The starting design was an 86-residue minibinder that laid two helices against Streptomyces RidA, a deaminase that clears reactive enamine intermediates.

Target: MTGEISRINPDQLHPTPGCHHITVVEAGRTAFLAGQCPLDRCGALVGPGDLDAQIDQVAANAVLALAAVGAEPSRVVRSVIYMVSDDVTDLGAAWRRLTASVIGPAFTTASTLLGVARLSFPGQLIEVDLTAALPG

Starting design: MSRLERIAEFLKKFIQDYADRLVEQHGENFNREVAEDAYERYVEVLKIVKGFLKDAGEDPEEVDEIYEEMKARMKAALEKKLEEAQ

This is the structural model for those sequences.
């Protein structure tokens, strides 16, 4: 089936917190989204020093990017979350807010969460990289 | 289907997925307080989407109609989940 998505957690691997160890996609069109940053339409950073505001802006930007290619969040097959922090508590908070958000289904797939030293825009705390399997 | 109509269709799909996931995540702890918080979080994202669409030149009256419709749909979906939890 073209574009069919399978999500697999082998019993031999540790339990996951909502994501899957493996995502398999049948042949079809794939959209690679650029990293979604907490910028408004004019390119200005939203929520300096405010992680929650930045996450909400990234979620909204992701909604628009996914809509532009005709893919709802459940069509996401790979996600990477980059966060400027060396504190695992902050990483956990970002995970929970993203997975509880309107794009939360995007994080049921093969997902990676990283703490990083810096992102490319001054004051940027979060960036989300999504890959979607397009329907039909 | 126009770009605006396509976005509205996806926003409807997002609502059902979001409501289902909230119940899954909270289990027996899903309650009105959780639902009200989720509604507010959804509306904050929807306000951002509304602003983007108007800034992109979409008809502001049509955008406002979609905004109000999605808010009403989200509230209804959450109320239905609350009733099912009884």
């Amino acid at each position: 089936m073209t574009g069919e998505i399978s999500r697999i957690n082998p019993d031999q691997l540790h339990p996951t917190p909502g994501c899957h160890h493996i995502t398999v996609v049948e042949a079809g069109r794939t959209a690679f989204l650029a990293g979604q940053c907490p910028l408004d339409r004019c390119g200005a950073l939203v929520g300096p020093g405010d992680l929650d505001a930045q996450i909400d802006q990234v979620a909204a930007n992701a909604v628009l990017a996914l809509a532009a290619v005709g893919a709802e969040p459940s069509r996401v097959v790979r996600s990477v979350i980059y966060m400027v922090s060396d504190d695992v508590t902050d990483l956990g908070a970002a995970w929970r807010r993203l997975t509880a958000s309107v794009i939360g289904p995007a994080f049921t797939t093969a997902s990676t969460l990283l703490g990083v030293a810096r992102l490319s825009f001054p004051g940027q705390l979060i960036e989300v990289d999504l890959t979607a399997a397009l329907p039909g | 289907m126009s770009r605006l109509e396509r976005i509205a269709e996806f926003l409807k799909k997002f609502i059902q997925d979001y409501a289902d996931r909230l119940v899954e995540q909270h289990g027996e702890n899903f309650n009105r307080e959780v639902a009200e918080d989720a509604y507010e979080r959804y509306v904050e994202v929807l306000k951002i989407v509304k602003g983007f669409l108007k800034d992109a030149g979409e008809d502001p009256e049509e955008v406002d109609e979609i905004y109000e419709e999605m808010k009403a749909r989200m509230k209804a979906a959450l109320e239905k989940k609350l009733e099912e939890a009884q």

On binder helix 1, Phe10 and Phe14 sat around target Glu72, while Tyr18 and Arg21 reached the target's Thr99 to Gly104 stretch. Helix 2 set Val45, Ile48, Val49 and Phe52 along the target helix spanning Asp56 to Leu64.

All structures and binding effects here, however plausible, were computed rather than measured. Each candidate was made from the best design so far, the parent. Mutated residues belong to the binder, and the residues they touched belong to the target.

R21Y replaced a helix 1 arginine that hydrogen-bonded to the Thr99 backbone and touched Gly104. Judged against the parent, this candidate's predicted hold was far firmer, and it became the parent. Tyrosine kept the bond and also reached Pro105 and Thr108, so its ring probably covered this surface more fully.

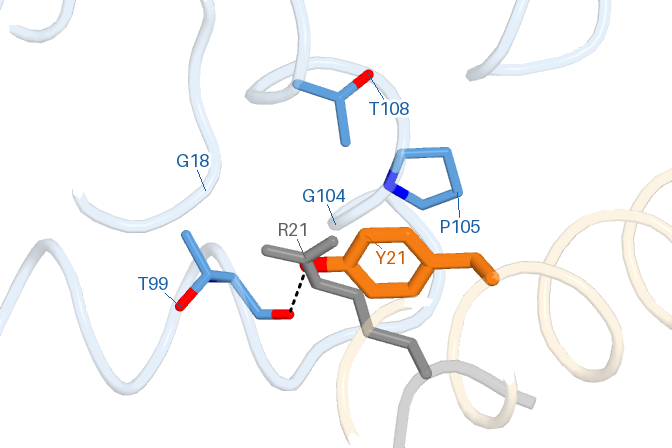
R21Y, with the old side chain gray, the new one orange, and target Thr99, Gly104, Pro105 and Thr108 blue. Here and below, any dashes link polar atoms that lie close in one sampled model; the discussion ignores those that don't recur across predictions.

A56Q lengthened a helix 2 alanine that only grazed target Arg41. The candidate was predicted to perform on par with the parent, which stayed. Glutamine rested against that arginine, but contact at this edge of the interface apparently added little.

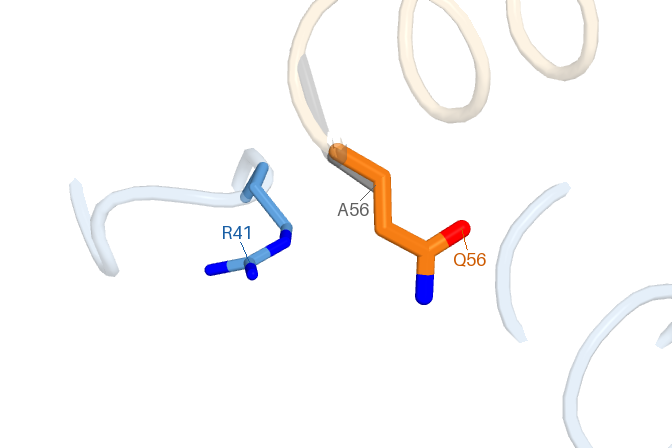
A56Q beside target Arg41.

D17S shortened a helix 1 aspartate that hydrogen-bonded to the side chain and backbone of Ser74 and lay against the similarly charged Glu72. Modelled recognition of the target was poorer, so aspartate remained. Serine only brushed Glu72 and Pro105, suggesting that lost contact outweighed any relief from charge repulsion.

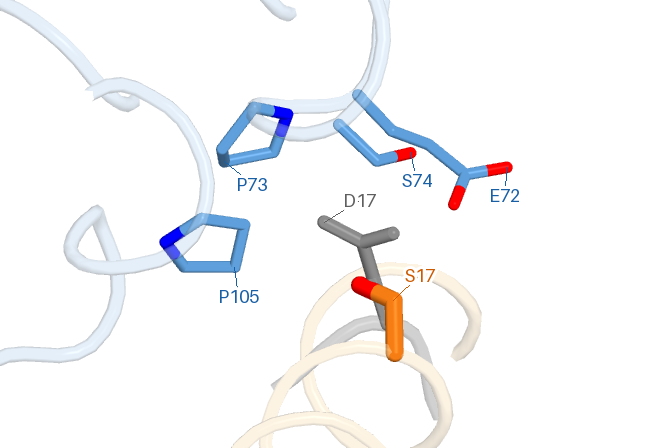
D17S near target Glu72, Ser74 and Pro105.

Y18I removed a helix 1 tyrosine that hydrogen-bonded to the Ala100 backbone and lay over Ala100, Ser101 and Val102. The computed hold was far looser than the parent's, and the mutation was dropped. Isoleucine touched Val102 and Pro105, but probably suffered from its shorter reach and lack of a hydroxyl.

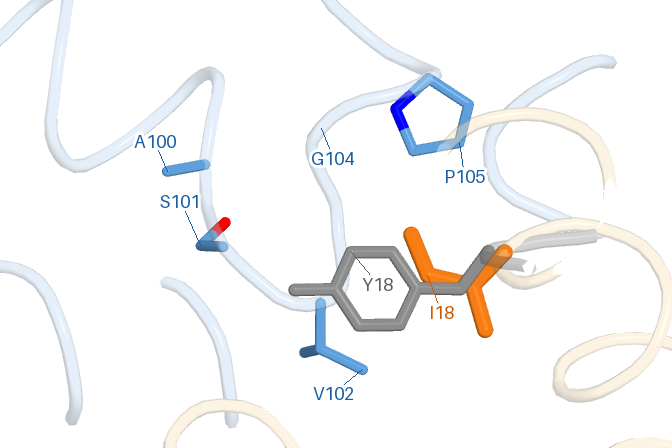
Y18I with target Ala100, Ser101, Val102 and Pro105.

F52L exchanged a helix 2 phenylalanine lodged among target Asp40, Arg41, Asn61 and Leu64. The candidate was predicted to outperform the parent and took its place. Leucine traded Asn61 for Ala60, and binder Leu53 now met Leu64. The smaller side chain may have let the helices settle together more closely.

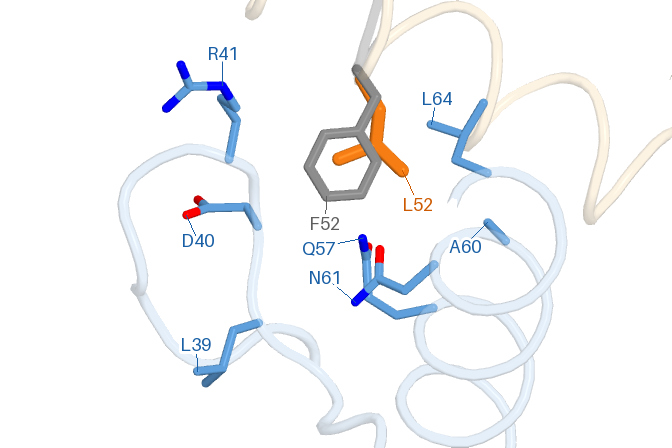
F52L among target Asp40, Arg41, Ala60, Asn61 and Leu64.

Y18I was then made in this new parent, where tyrosine still bonded to the Ala100 backbone and contacted Ser101 and Val102. Predicted recognition was poorer, and tyrosine stayed. Isoleucine touched only Val102. Binder Arg41 picked up a hydrogen bond to the Ala100 backbone, which apparently could not make up for the missing tyrosine.

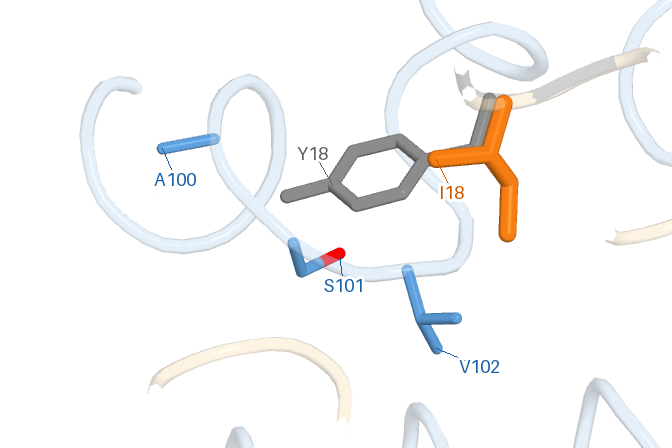
Y18I beside target Ala100, Ser101 and Val102.

R41W replaced the binder's Arg41, on helix 2, which touched Ala100 and sat near the positive charge of Arg97. The candidate was expected to perform worse than the parent and was set aside. Tryptophan contacted both residues and removed the like-charge pairing, so the contacts did not explain the loss.

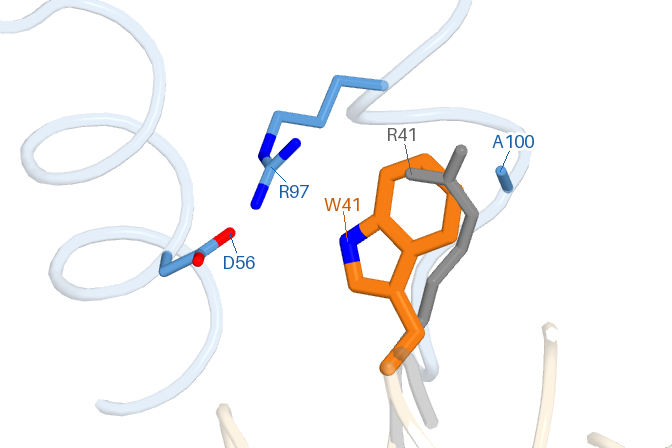
R41W near target Asp56, Arg97 and Ala100.

Y18E/A56M changed both the tyrosine bonded to the Ala100 backbone and the alanine skimming target Arg41. The modelled hold was far looser than the parent's, and neither mutation was kept. Glu18 made only glancing contacts, while Met56 leaned on target Arg41. Given the Y18I results, losing tyrosine was the likelier cause, though neither mutation was tested alone.

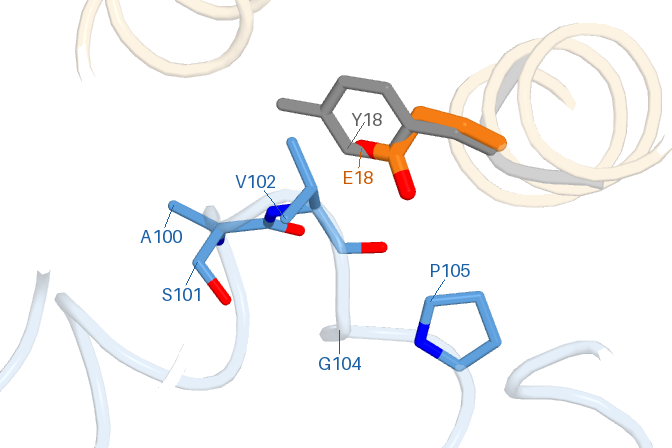
Y18E with target Ala100, Ser101, Val102, Gly104 and Pro105.

Y21S took away the tyrosine that bonded to the Thr99 backbone and covered Gly104, Pro105 and Thr108. Computed recognition was poorer, leaving the parent unchanged. Serine retained only Pro105. It also carries a hydroxyl, but was presumably too short to deliver it to Thr99 or span the patch.

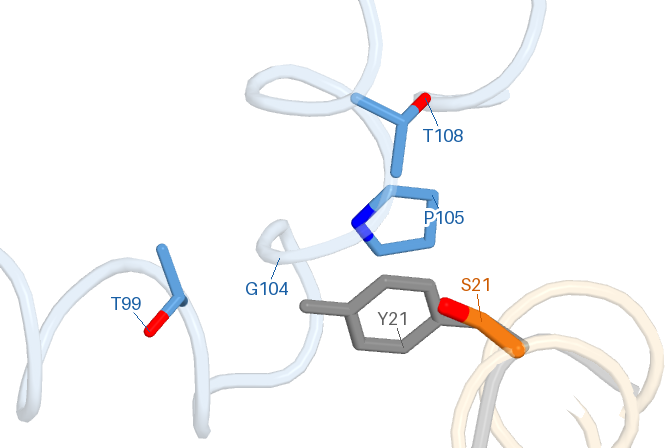
Y21S facing target Thr99, Gly104, Pro105 and Thr108.

Y42F removed the hydroxyl from a helix 2 tyrosine resting on Val102. The predicted hold was neither firmer nor looser, so the parent stood. Phenylalanine preserved the contact, suggesting that the ring alone was enough here.

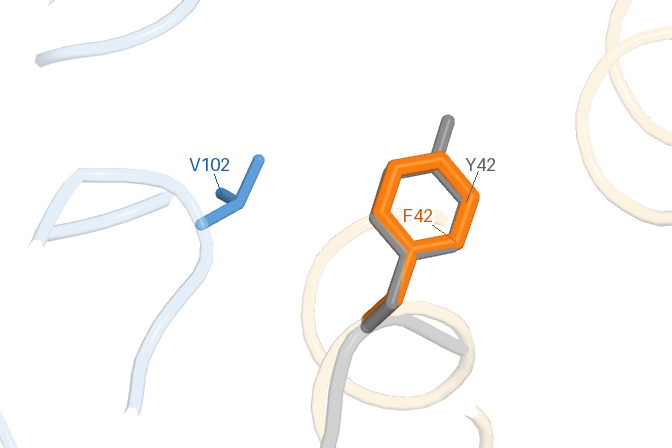
Y42F beside target Val102.

F14L/E44R altered a helix 1 phenylalanine touching Val63, Leu66, Ala67 and Ala71 through Pro73, along with a helix 2 glutamate that scarcely reached Asp56. The candidate performed better in the predictions and became the parent. Leu14 contacted Val63, Pro73 and Val102, while binder Phe10 took over Leu66, Ala71 and Glu72. Arg44 lay against the oppositely charged Asp56, though also near Arg97. Repacking, charge complementarity or both may have helped, as the mutations were not separated.

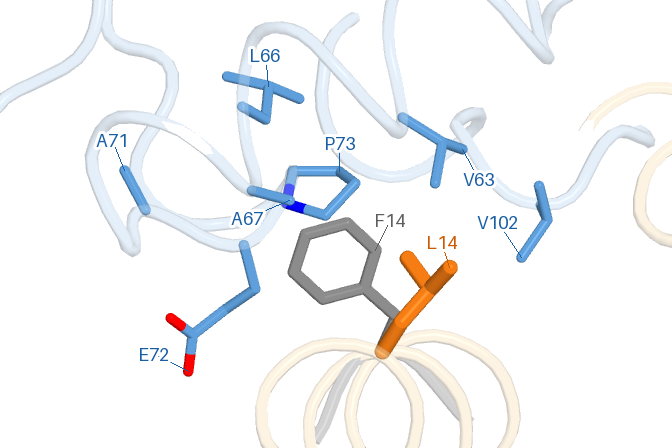
F14L among target Val63, Leu66, Ala67, Pro73 and Val102.

V49I/L52Q changed a helix 2 valine facing Ala60, Val63 and Leu64, and the leucine against target Asp40, Arg41, Ala60 and Leu64. Modelled recognition was intact but no better, and the parent stayed. Ile49 kept the valine's partners, while Gln52 hydrogen-bonded to Gln57 and Asn61. Those bonds may have offset the leucine's lost packing.

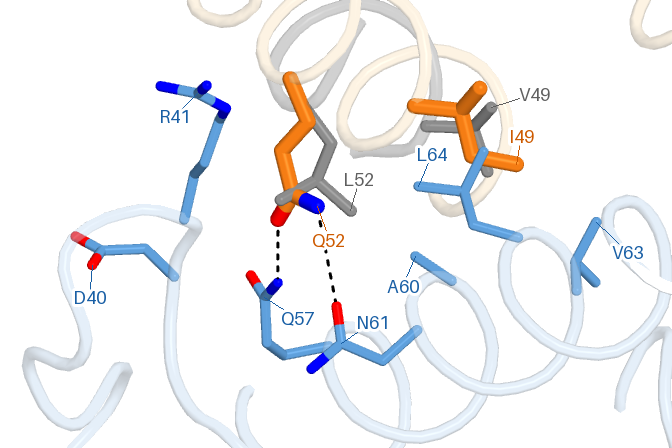
V49I/L52Q with target Gln57, Ala60, Asn61, Val63 and Leu64.

Q16D put a negative charge in place of a helix 1 glutamine that had no lasting contact with the target. The computed hold was about the same, and the mutation was not retained. Aspartate likewise found no stable partner, which probably explained the tolerance.

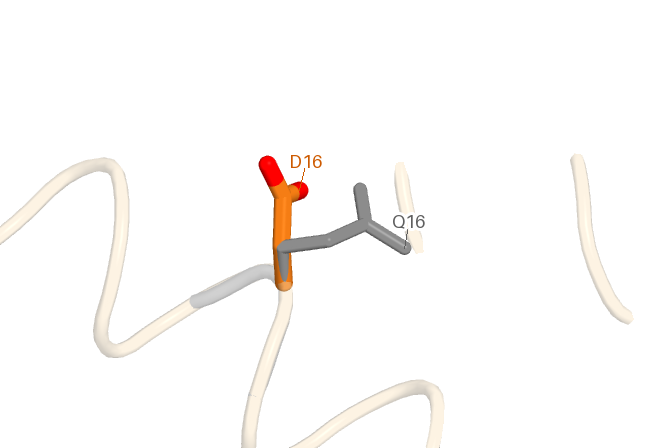
Q16D, with no target residue near enough to be drawn.

Y21V substituted a small, branched residue for the tyrosine spanning Thr99, Gly104, Pro105 and Thr108. The candidate was predicted to perform worse than the parent and was discarded. Like serine, valine kept only Pro105 and lost the backbone bond, suggesting that hydrophobicity without reach was insufficient.

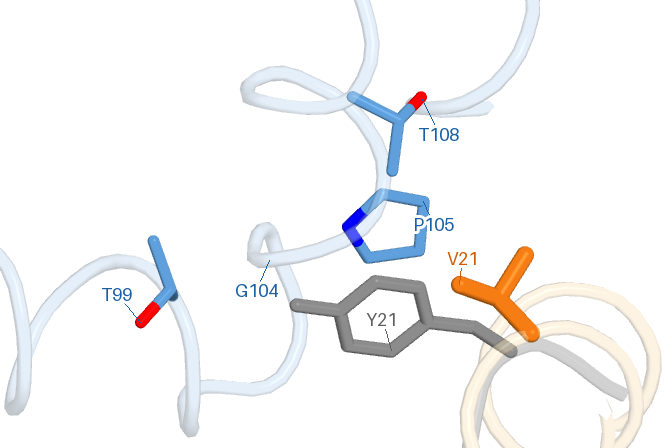
Y21V facing target Thr99, Gly104, Pro105 and Thr108.

Y42F was repeated in the parent carrying F14L/E44R, where the tyrosine still lay on Val102. Predicted recognition was essentially unchanged, and tyrosine remained. Phenylalanine again held that contact, supporting the idea that this hydroxyl was dispensable.

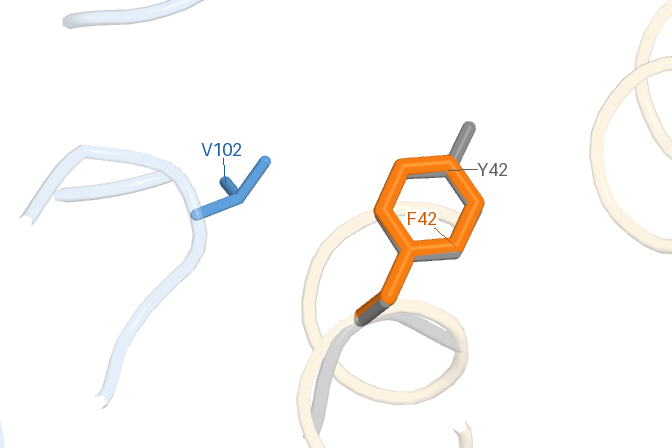
Y42F next to target Val102.

I48R introduced a charge where a helix 2 isoleucine touched Asp56, Gln57 and Ala60. The modelled hold was neither firmer nor looser, so the parent was kept. Arginine stayed against Asp56 and hydrogen-bonded to Gln57 but left Ala60, perhaps an even exchange of nonpolar for polar contact.

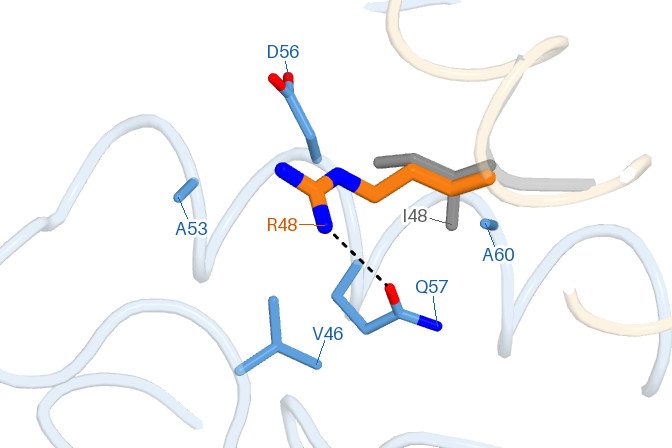
I48R near target Asp56, Gln57 and Ala60.

I48L changed the branching of that same isoleucine over Asp56, Gln57 and Ala60. The candidate was expected to perform on par with the parent and was not adopted. Leucine kept Asp56 and Ala60 but lost Gln57, so this position seemed to accept several ways of meeting the target helix.

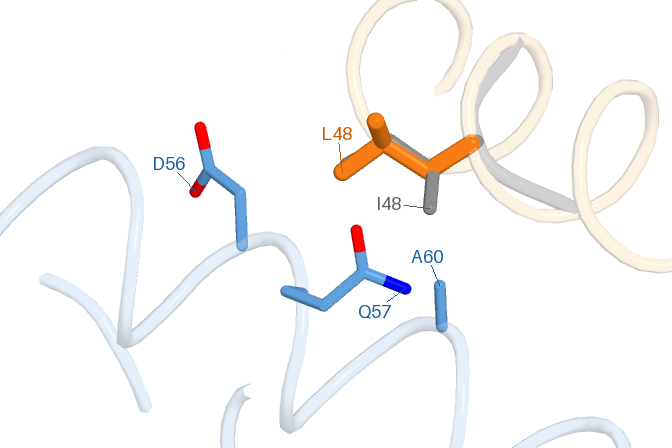
I48L beside target Asp56, Gln57 and Ala60.

D17K reversed the charge of the aspartate that bonded to Ser74 and abutted Glu72. Computed recognition was intact, without improvement, and the parent stayed. Lysine lost the Ser74 bonds, as serine had, but remained against Glu72. Contact with that oppositely charged residue may have compensated.

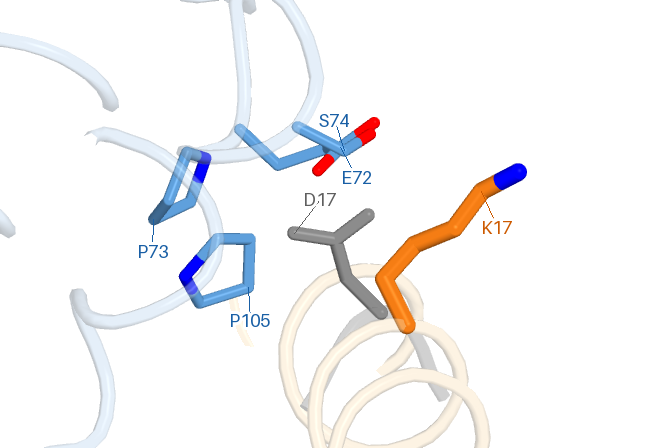
D17K near target Glu72, Pro73, Ser74 and Pro105.

The best design overall carried F14L/R21Y/E44R/F52L. It was predicted to bind far better than the starting design, and its interface was modelled with confidence.

Final design: MSRLERIAEFLKKLIQDYADYLVEQHGENFNREVAEDAYERYVRVLKIVKGLLKDAGEDPEEVDEIYEEMKARMKAALEKKLEEAQ

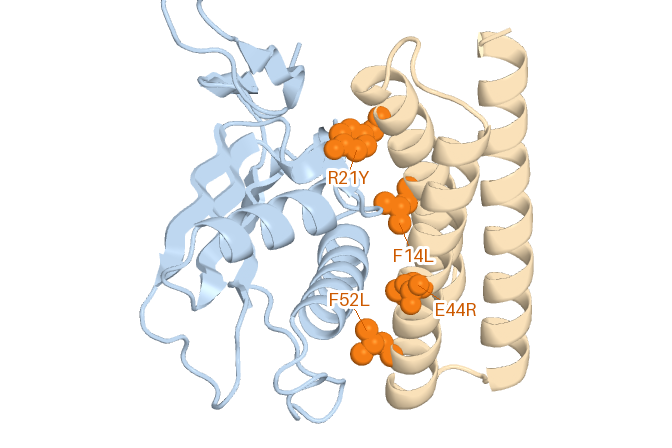
The final complex, with the target pale blue, the binder pale orange and the F14L/R21Y/E44R/F52L side chains as orange spheres.

Against this target, the predictions favored tyrosines at binder positions 18 and 21, whose rings covered the target's Thr99 to Thr108 region while their hydroxyls reached its backbone. They also favored a hydrophobic face built from binder Phe10, Leu14, Val45, Val49, Leu52 and Leu53, with leucine preferred to phenylalanine at 52. Leu14 and Arg44, the latter facing target Asp56, were supported only as a pair. Binder position 17 appeared to need enough reach to engage target Ser74 or Glu72, as aspartate and lysine did.

Binder positions 16, 42 and 48 tolerated the mutations tried, as did 56 with glutamine, but offered no predicted gain. The changes to avoid were isoleucine and probably glutamate at 18, short side chains at 21, serine at 17 and tryptophan at 41.